A binder for the DUF503 domain-containing protein of Candidatus Hakubella thermalkaliphila faces a problem of mixed chemistry. The site spans strands, loops and a helix, and its nonpolar side chains lie among charged and polar ones, which are costly to strip of water unless they gain a partner.

The target sequence: MVAVVADVEILLPYSKSLKDKRMIIKSLIDRIGNKGCASISEVDYKDVLQRSRLGIACVSPDSSSANQSIQRIKNKILSKDDVVLLKFEVNFFSL

The starting design, a 92-residue minibinder: MLKKAFERLRRIFTENLSEEEKRELLKQALEDVGVDPDVVDEILSAGPDYKIGAQYVLKQIQHRARKGEEGDEKLAKEAEEILKKFKEELEQ

Predicted structure:
Amino acid sequence: MVAVVADVEILLPYSKSLKDKRMIIKSLIDRIGNKGCASISEVDYKDVLQRSRLGIACVSPDSSSANQSIQRIKNKILSKDDVVLLKFEVNFFSL
Amino acid sequence: MLKKAFERLRRIFTENLSEEEKRELLKQALEDVGVDPDVVDEILSAGPDYKIGAQYVLKQIQHRARKGEEGDEKLAKEAEEILKKFKEELEQ
């Protein structure tokens, strides 16, 4: 059993208010974590309009599956037009 | 100055510049499009991959030129084309 944790920082170039930011973040979380494939929380910069830090965690049967899952998540972030990926640090934990 | 920011990006990717020169040009491009200084520092500290900062500048150019704030439709199309190439490269 392998857990993967991603420390993710993003920029939100079109966010003009905290309301805009929350809508963009909610949309991104729904894209990534739909149906409980991953746990996602904003862990820093909640009061900053154009920046966010997200913690993402998921559990997989093995290292190959864990890597596939986190790469799918990274690609979903990269494909979202209203964010720019700043940092994507990944740690794997064998349980 | 959207056109000026775009020209700075072009120099980063086409000229034989030192790392310090590339970093300064990227900083100036981010400032030209009105990026918050704290955000500029974060982009520059993320490492030497100028693609992150370039994407941010290009997204600002595309957004503001289409709204008619500065620049023109040709510049917005050029920024869009480069952004598509970045998306393709980052997916692989």
């Amino acid at each position: 059993m392998v857990a993967v944790v991603a420390d993710v920082e993003i920029l939100l170039p079109y966010s003009k208010s905290l309301k805009d930011k929350r809508m963009i973040i909610k949309s991104l979380i729904d894209r990534i974590g739909n149906k409980g494939c991953a746990s996602i929380s904003e862990v820093d910069y909640k009061d900053v309009l154009q920046r966010s830090r997200l913690g993402i965690a998921c559990v997989s049967p093995d290292s190959s599956s864990a890597n596939q899952s986190i790469q799918r998540i990274k690609n979903k972030i990269l494909s979202k037009d209203d964010v720019v990926l700043l940092k994507f640090e990944v740690n794997f934990f064998s349980l | 100055m959207l056109k000026k920011a775009f020209e700075r990006l072009r120099r980063i990717f086409t000229e034989n510049l030192s790392e310090e020169e590339k970093r300064e040009l990227l900083k100036q491009a981010l400032e030209d499009v009105g990026v918050d200084p704290d955000v500029v520092d974060e982009i520059l500290s993320a490492g030497p991959d100028y693609k992150i900062g370039a994407q941010y500048v290009l997204k600002q150019i595309q957004h503001r030129a289409r709204k008619g704030e500065e620049g023109d439709e040709k510049l917005a199309k050029e920024a869009e084309e480069i952004l598509k190439k970045f998306k393709e490269e980052l997916e692989q």

All structures and binding outcomes here come from computational prediction, not measurement. Each design is compared with the parent, the best design up to that point. Three-letter residue names belong to the target unless marked as the binder's.

The first design swaps glutamate 91 to isoleucine, in the binder's terminal loop. The starting design has no reliable placement on the target, so the glutamate has no assignable contacts. The variant wins on predicted affinity and becomes the parent. The isoleucine rests against Ser79, probably because a nonpolar side chain is easier to bury against this helix than a carboxylate.

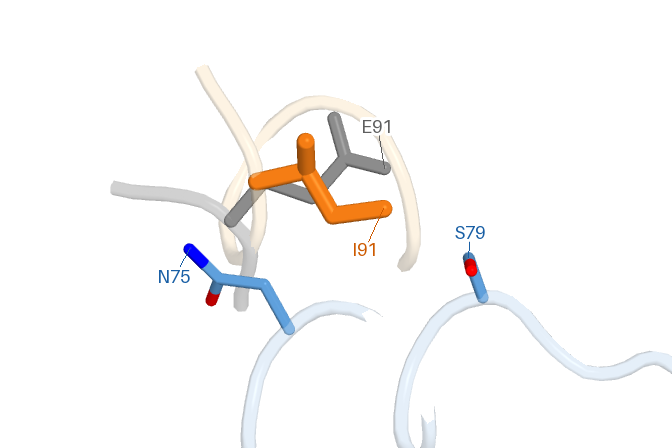
Glutamate 91 to isoleucine near Asn75 and Ser79, with the old side chain gray, the new one orange and target residues blue. Each close-up shows one of several predicted models, with close polar atoms joined by dashes; the description keeps to bonds found in a majority of the models.

The next design combines valine 39 to isoleucine, in helix 3, with glutamine 60 to leucine, in helix 4. The valine touches Leu11 and Gln50; the glutamine lies on Pro13 and hydrogen-bonds to its backbone. With both installed, the binder is predicted to be superior, and both are kept. The isoleucine also reaches Arg51, while the leucine keeps the proline contact without the hydrogen bond. Better nonpolar packing may explain the gain, though neither swap is tested alone.

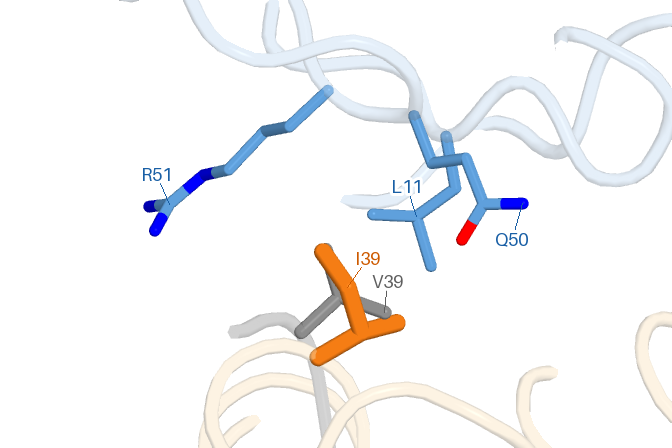
Valine 39 to isoleucine, with Leu11, Gln50 and Arg51.

Alanine 46 to leucine, in helix 3, comes with isoleucine 52 to valine, in helix 4. The alanine grazes Leu86, and the isoleucine sits against it. In a word, the prediction is worse, so the parent stays. Both new side chains contact Leu86, while the binder's Glu42 gains a salt bridge to Lys87 and its Glu69 loses one to Lys16. These mixed changes offer no clear explanation.

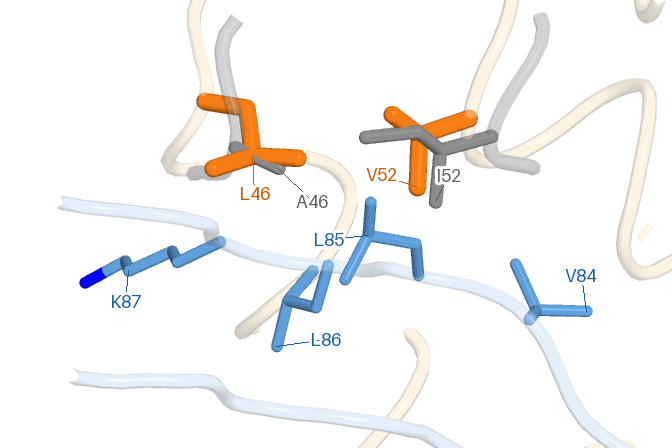
Isoleucine 52 to valine and alanine 46 to leucine, beside Val84, Leu85, Leu86 and Lys87.

Isoleucine 52 to valine returns, now with glutamate 42 to arginine in helix 3. The isoleucine touches Leu86; the glutamate pairs with Arg51 but lies near the like-charged Glu9. Together the swaps yield a tighter predicted binder, the new parent. The arginine reverses the electrostatics, pairing with Glu9 while approaching Arg51, and also touches Leu86, as does the valine. Valine 52 is evidently acceptable, which casts suspicion on leucine 46 in the previous design.

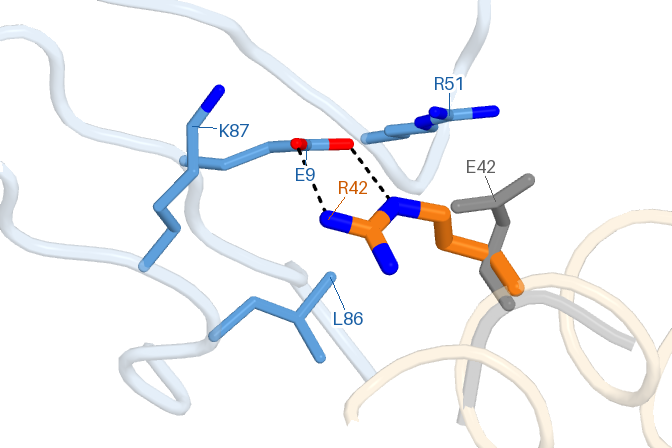
Glutamate 42 to arginine, with Glu9, Arg51, Leu86 and Lys87.

Three swaps follow: isoleucine 39 to glutamine, valine 52 to tyrosine and tyrosine 56 to methionine. The isoleucine touches Leu11 and Arg51, and the valine Leu86. The tyrosine, in helix 4, covers Leu11 and Pro13 and hydrogen-bonds to Gln50. The computed result points to a large loss of affinity, and all are discarded. No dependable pose remains. Added polarity at 39, crowding at 52 or loss of the ring and hydroxyl at 56 could each be responsible.

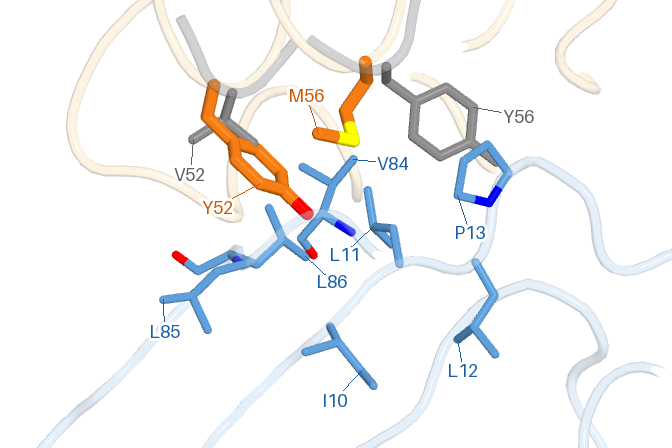
Tyrosine 56 to methionine and valine 52 to tyrosine, laid onto the parent's pose near Leu11, Pro13, Val84 and Leu86.

Leucine 60 to alanine is paired with isoleucine 91 to tyrosine. The leucine rests on Pro13, and the isoleucine on Asn75, Leu78 and Ser79. The pair seems to hurt predicted binding badly and is dropped. The model cannot place this binder with confidence. Alanine may leave the proline uncovered, or the tyrosine ring may fit poorly against the target's helix.

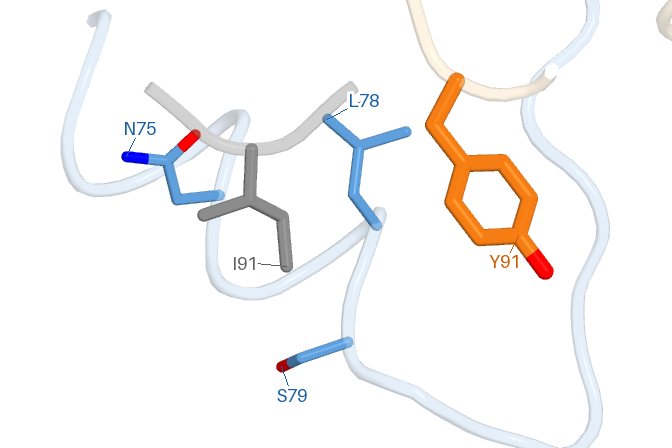
Isoleucine 91 to tyrosine, laid onto the parent's pose beside Asn75, Leu78 and Ser79.

Another design joins arginine 42 to asparagine, lysine 87 to methionine and isoleucine 91 to phenylalanine. The arginine pairs with Glu9, the binder's lysine in helix 5 pairs with Asp81, and the isoleucine contacts Asn75, Leu78 and Ser79. Against the parent, the variant loses heavily on predicted affinity and is set aside. Its placement is uncertain. Both salt bridges become impossible and position 91 again carries a ring, so the cause cannot be isolated.

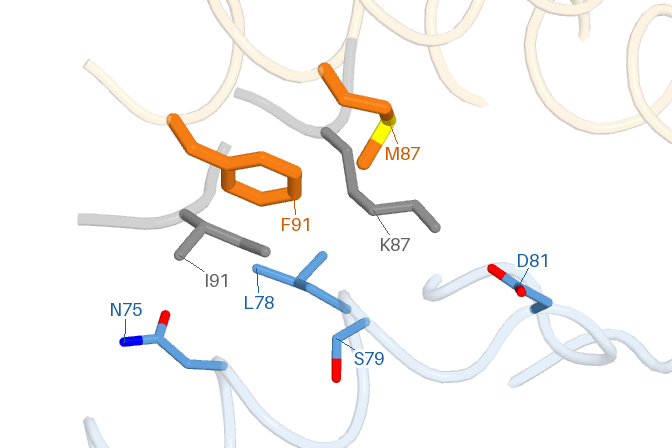
Isoleucine 91 to phenylalanine and lysine 87 to methionine, laid onto the parent's pose near Asn75, Leu78, Ser79 and Asp81.

Arginine 42 to valine and isoleucine 91 to alanine shorten the side chains that reach Glu9, Arg51 and Leu86 in one case and Asn75, Leu78 and Ser79 in the other. With these installed, the binder is expected to be about equivalent, and the parent stands. The valine touches only Arg51, and the alanine just brushes Asn75 and Leu78. The binder's residues 39 and 52 lose packing, but its Lys59 gains hydrogen bonds to the backbone of Lys80 and Val83, and its Glu69 pairs with Lys16. Gains and losses may cancel.

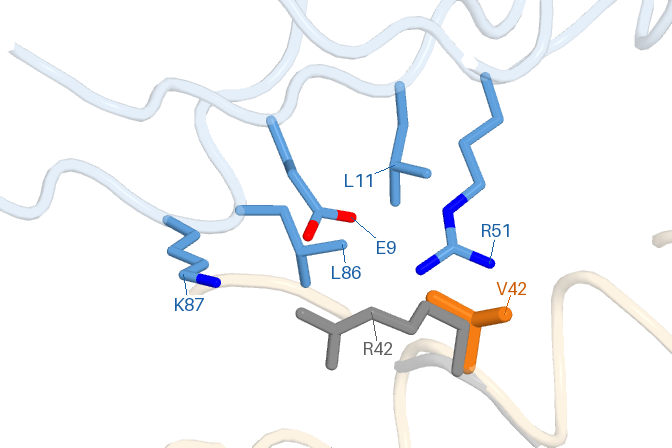
Arginine 42 to valine, with Glu9, Leu11, Arg51, Leu86 and Lys87.

The same positions, with the same starting contacts, next take arginine 42 to tyrosine and isoleucine 91 to phenylalanine. The predicted verdict is far worse, and neither is kept. No credible pose emerges. All three designs with a ring at 91 fare this way, suggesting a steric limit, although each carries other swaps.

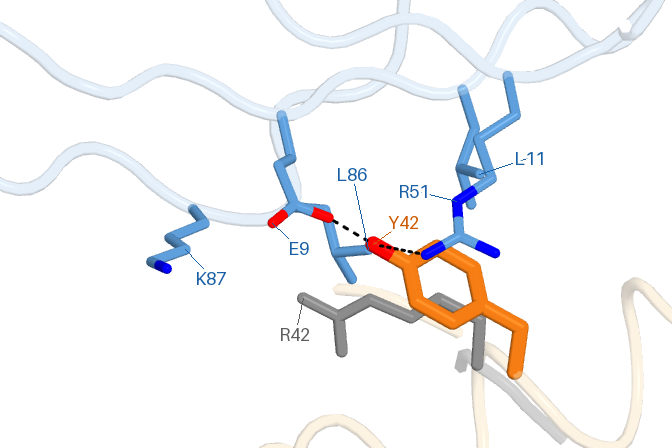
Arginine 42 to tyrosine, with Glu9, Leu11, Arg51, Leu86 and Lys87.

Leucine 90 to isoleucine alters a helix 5 residue that leans on Leu78. It yields a looser predicted binder and is rejected. The Leu78 contact survives, but the binder's Ile91 loses Asn75 and Leu78, and its Gln55 loses Val84. Branching nearer the backbone may shift the end of the helix and unseat its neighbor.

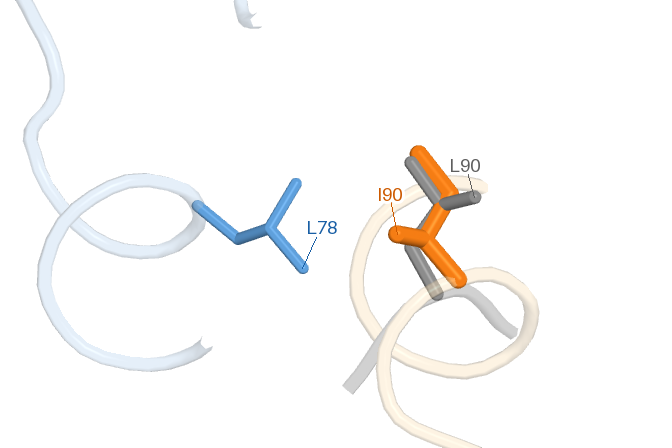
Leucine 90 to isoleucine, beside Leu78.

Arginine 42 to alanine removes the side chain that pairs with Glu9 and lies against Arg51 and Leu86. The model indicates a probable gain in affinity, making this the parent. The alanine only skims Arg51 and Leu86. Between opposite target charges, either sign meets some repulsion, so the salt bridge may not repay its cost. Valine may have offered similar relief earlier, masked by the accompanying swap at 91.

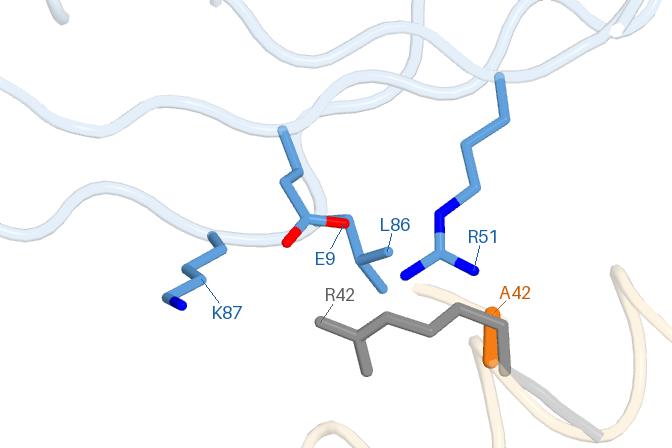
Arginine 42 to alanine, with Glu9, Arg51, Leu86 and Lys87.

Histidine 63 to tyrosine changes a helix 4 residue lying against Tyr14. It seems not to matter for predicted binding, so histidine stays. The tyrosine makes the same contact, suggesting that either ring serves.

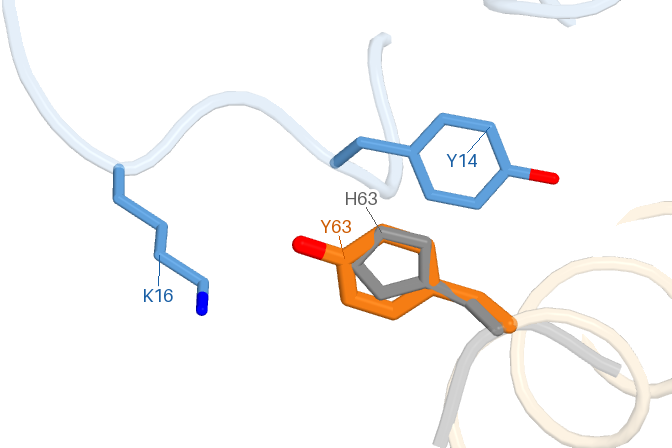
Histidine 63 to tyrosine, with Tyr14 and Lys16.

Isoleucine 91 to methionine revisits the contact with Asn75, Leu78 and Ser79. The variant ties with the parent on predicted affinity and is not adopted. Methionine touches all three, its flexible chain presumably adapting to the same surface.

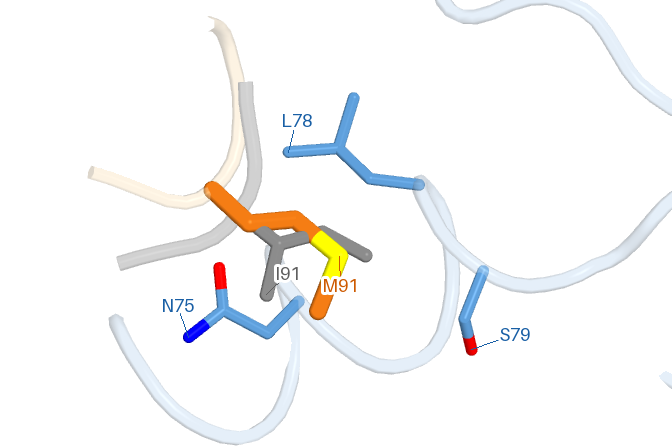
Isoleucine 91 to methionine, with Asn75, Leu78 and Ser79.

Lysine 67 to asparagine affects a helix 4 position with no persistent target contact. The resulting binder is predicted to be equivalent, and lysine remains. Asparagine finds no lasting partner either, and a new hydrogen bond from the binder's Lys87 to the Ser79 backbone brings no evident benefit.

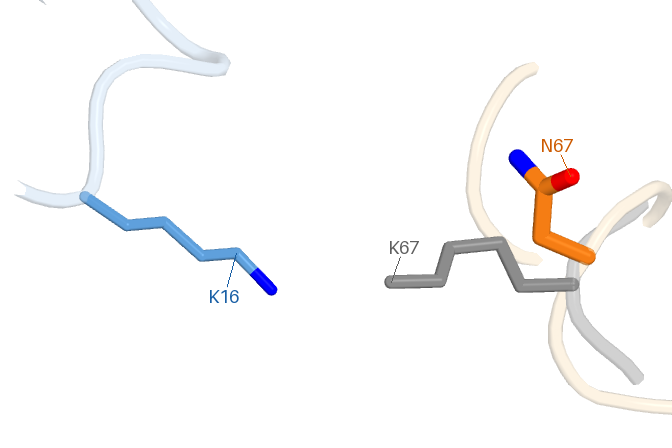
Lysine 67 to asparagine, with Lys16.

Alanine 46 to glutamate comes with glycine 47 to serine, in the adjoining loop, and glutamine 62 to histidine, in helix 4. The alanine touches Leu86, the glycine has no stable contact, and the glutamine grazes Tyr14. The prediction, in a word, is better, and all three enter the parent. The glutamate lies along Leu86 and Lys87 and forms a salt bridge with the latter; the serine brushes Leu86, and the histidine makes no lasting contact. Unlike the earlier leucine, glutamate complements the lysine's charge, a plausible source of the gain, though the swaps are not separated.

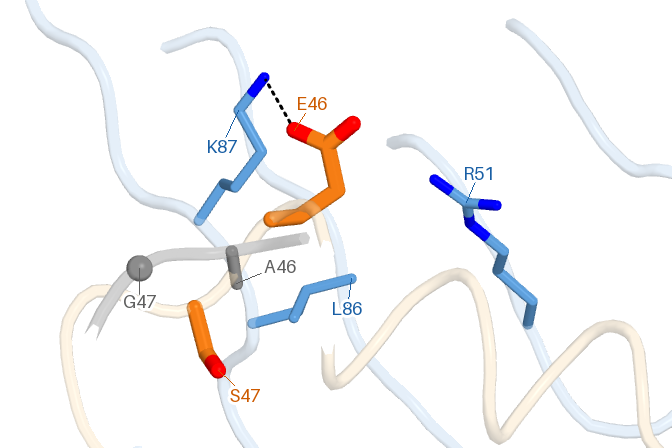
Alanine 46 to glutamate and glycine 47 to serine, with Arg51, Leu86 and Lys87.

Serine 47 to aspartate accompanies lysine 59 to tyrosine. The serine brushes Leu86. The lysine, in helix 4, touches Pro13, Tyr14 and Val84, bonds to Tyr14 through its own backbone, and hydrogen-bonds to the Asp81 backbone. The swaps yield a weaker modelled binder and are dropped. Tyrosine preserves those contacts and adds packing on Asp81, but the aspartate loses Leu86, and the binder's Lys87 trades its Asp81 salt bridge for hydrogen bonds to the target's backbone. Weaker charge pairing at this acidic loop may be the cost.

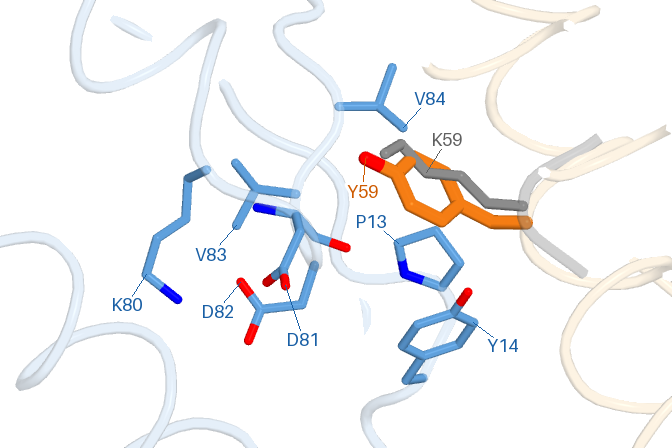
Lysine 59 to tyrosine, with Pro13, Tyr14, Asp81 and Val84 among the residues drawn.

Leucine 60 to methionine changes the side chain resting on Pro13. The prediction suggests a loss of affinity, and leucine is retained. Methionine still touches the proline, so the contacts do not explain the result; its greater flexibility may be costlier to restrain.

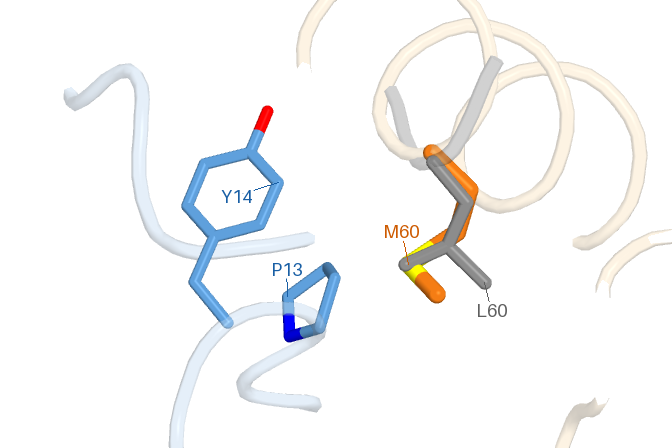
Leucine 60 to methionine, with Pro13 and Tyr14.

The best design overall is the one that introduces glutamate 46, serine 47 and histidine 62, and it also carries isoleucine 39, alanine 42, valine 52, leucine 60 and isoleucine 91. It is predicted to bind far better than the starting design, with a confidently modelled interface.

Its sequence: MLKKAFERLRRIFTENLSEEEKRELLKQALEDVGVDPDIVDAILSESPDYKVGAQYVLKLIHHRARKGEEGDEKLAKEAEEILKKFKEELIQ

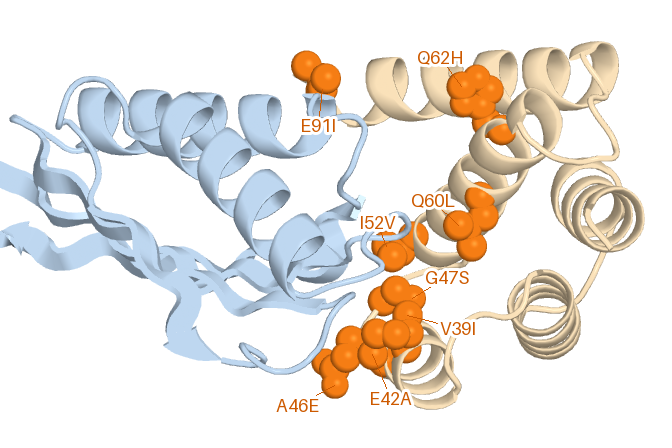
The final complex, with the target pale blue, the binder pale orange and side chains that differ from the start as orange spheres.

The predictions favor a largely nonpolar interface with a few well-placed charges. On the binder, Tyr56 covers the target's Leu11 and Pro13 and hydrogen-bonds to Gln50, flanked by aliphatic side chains at 39, 43 and 52. Leucine at 60 suits Pro13, and histidine or tyrosine at 63 suits Tyr14. The binder's Gln55 and Lys59 meet Val84, with the lysine also bonding to the neighboring loops. Against the target's helix, the preference is for leucine at 90 and isoleucine or methionine at 91. Glutamate at 46 complements the target's Lys87, lysine at 87 complements Asp81, and position 42, near both Glu9 and Arg51, does best small and neutral.

The predictions argue against isoleucine at 90 and methionine at 60. Less certainly, since they appear only in combinations, they also disfavor rings at 52 or 91, leucine at 46, and replacing the binder's Tyr56, Lys59 or Lys87.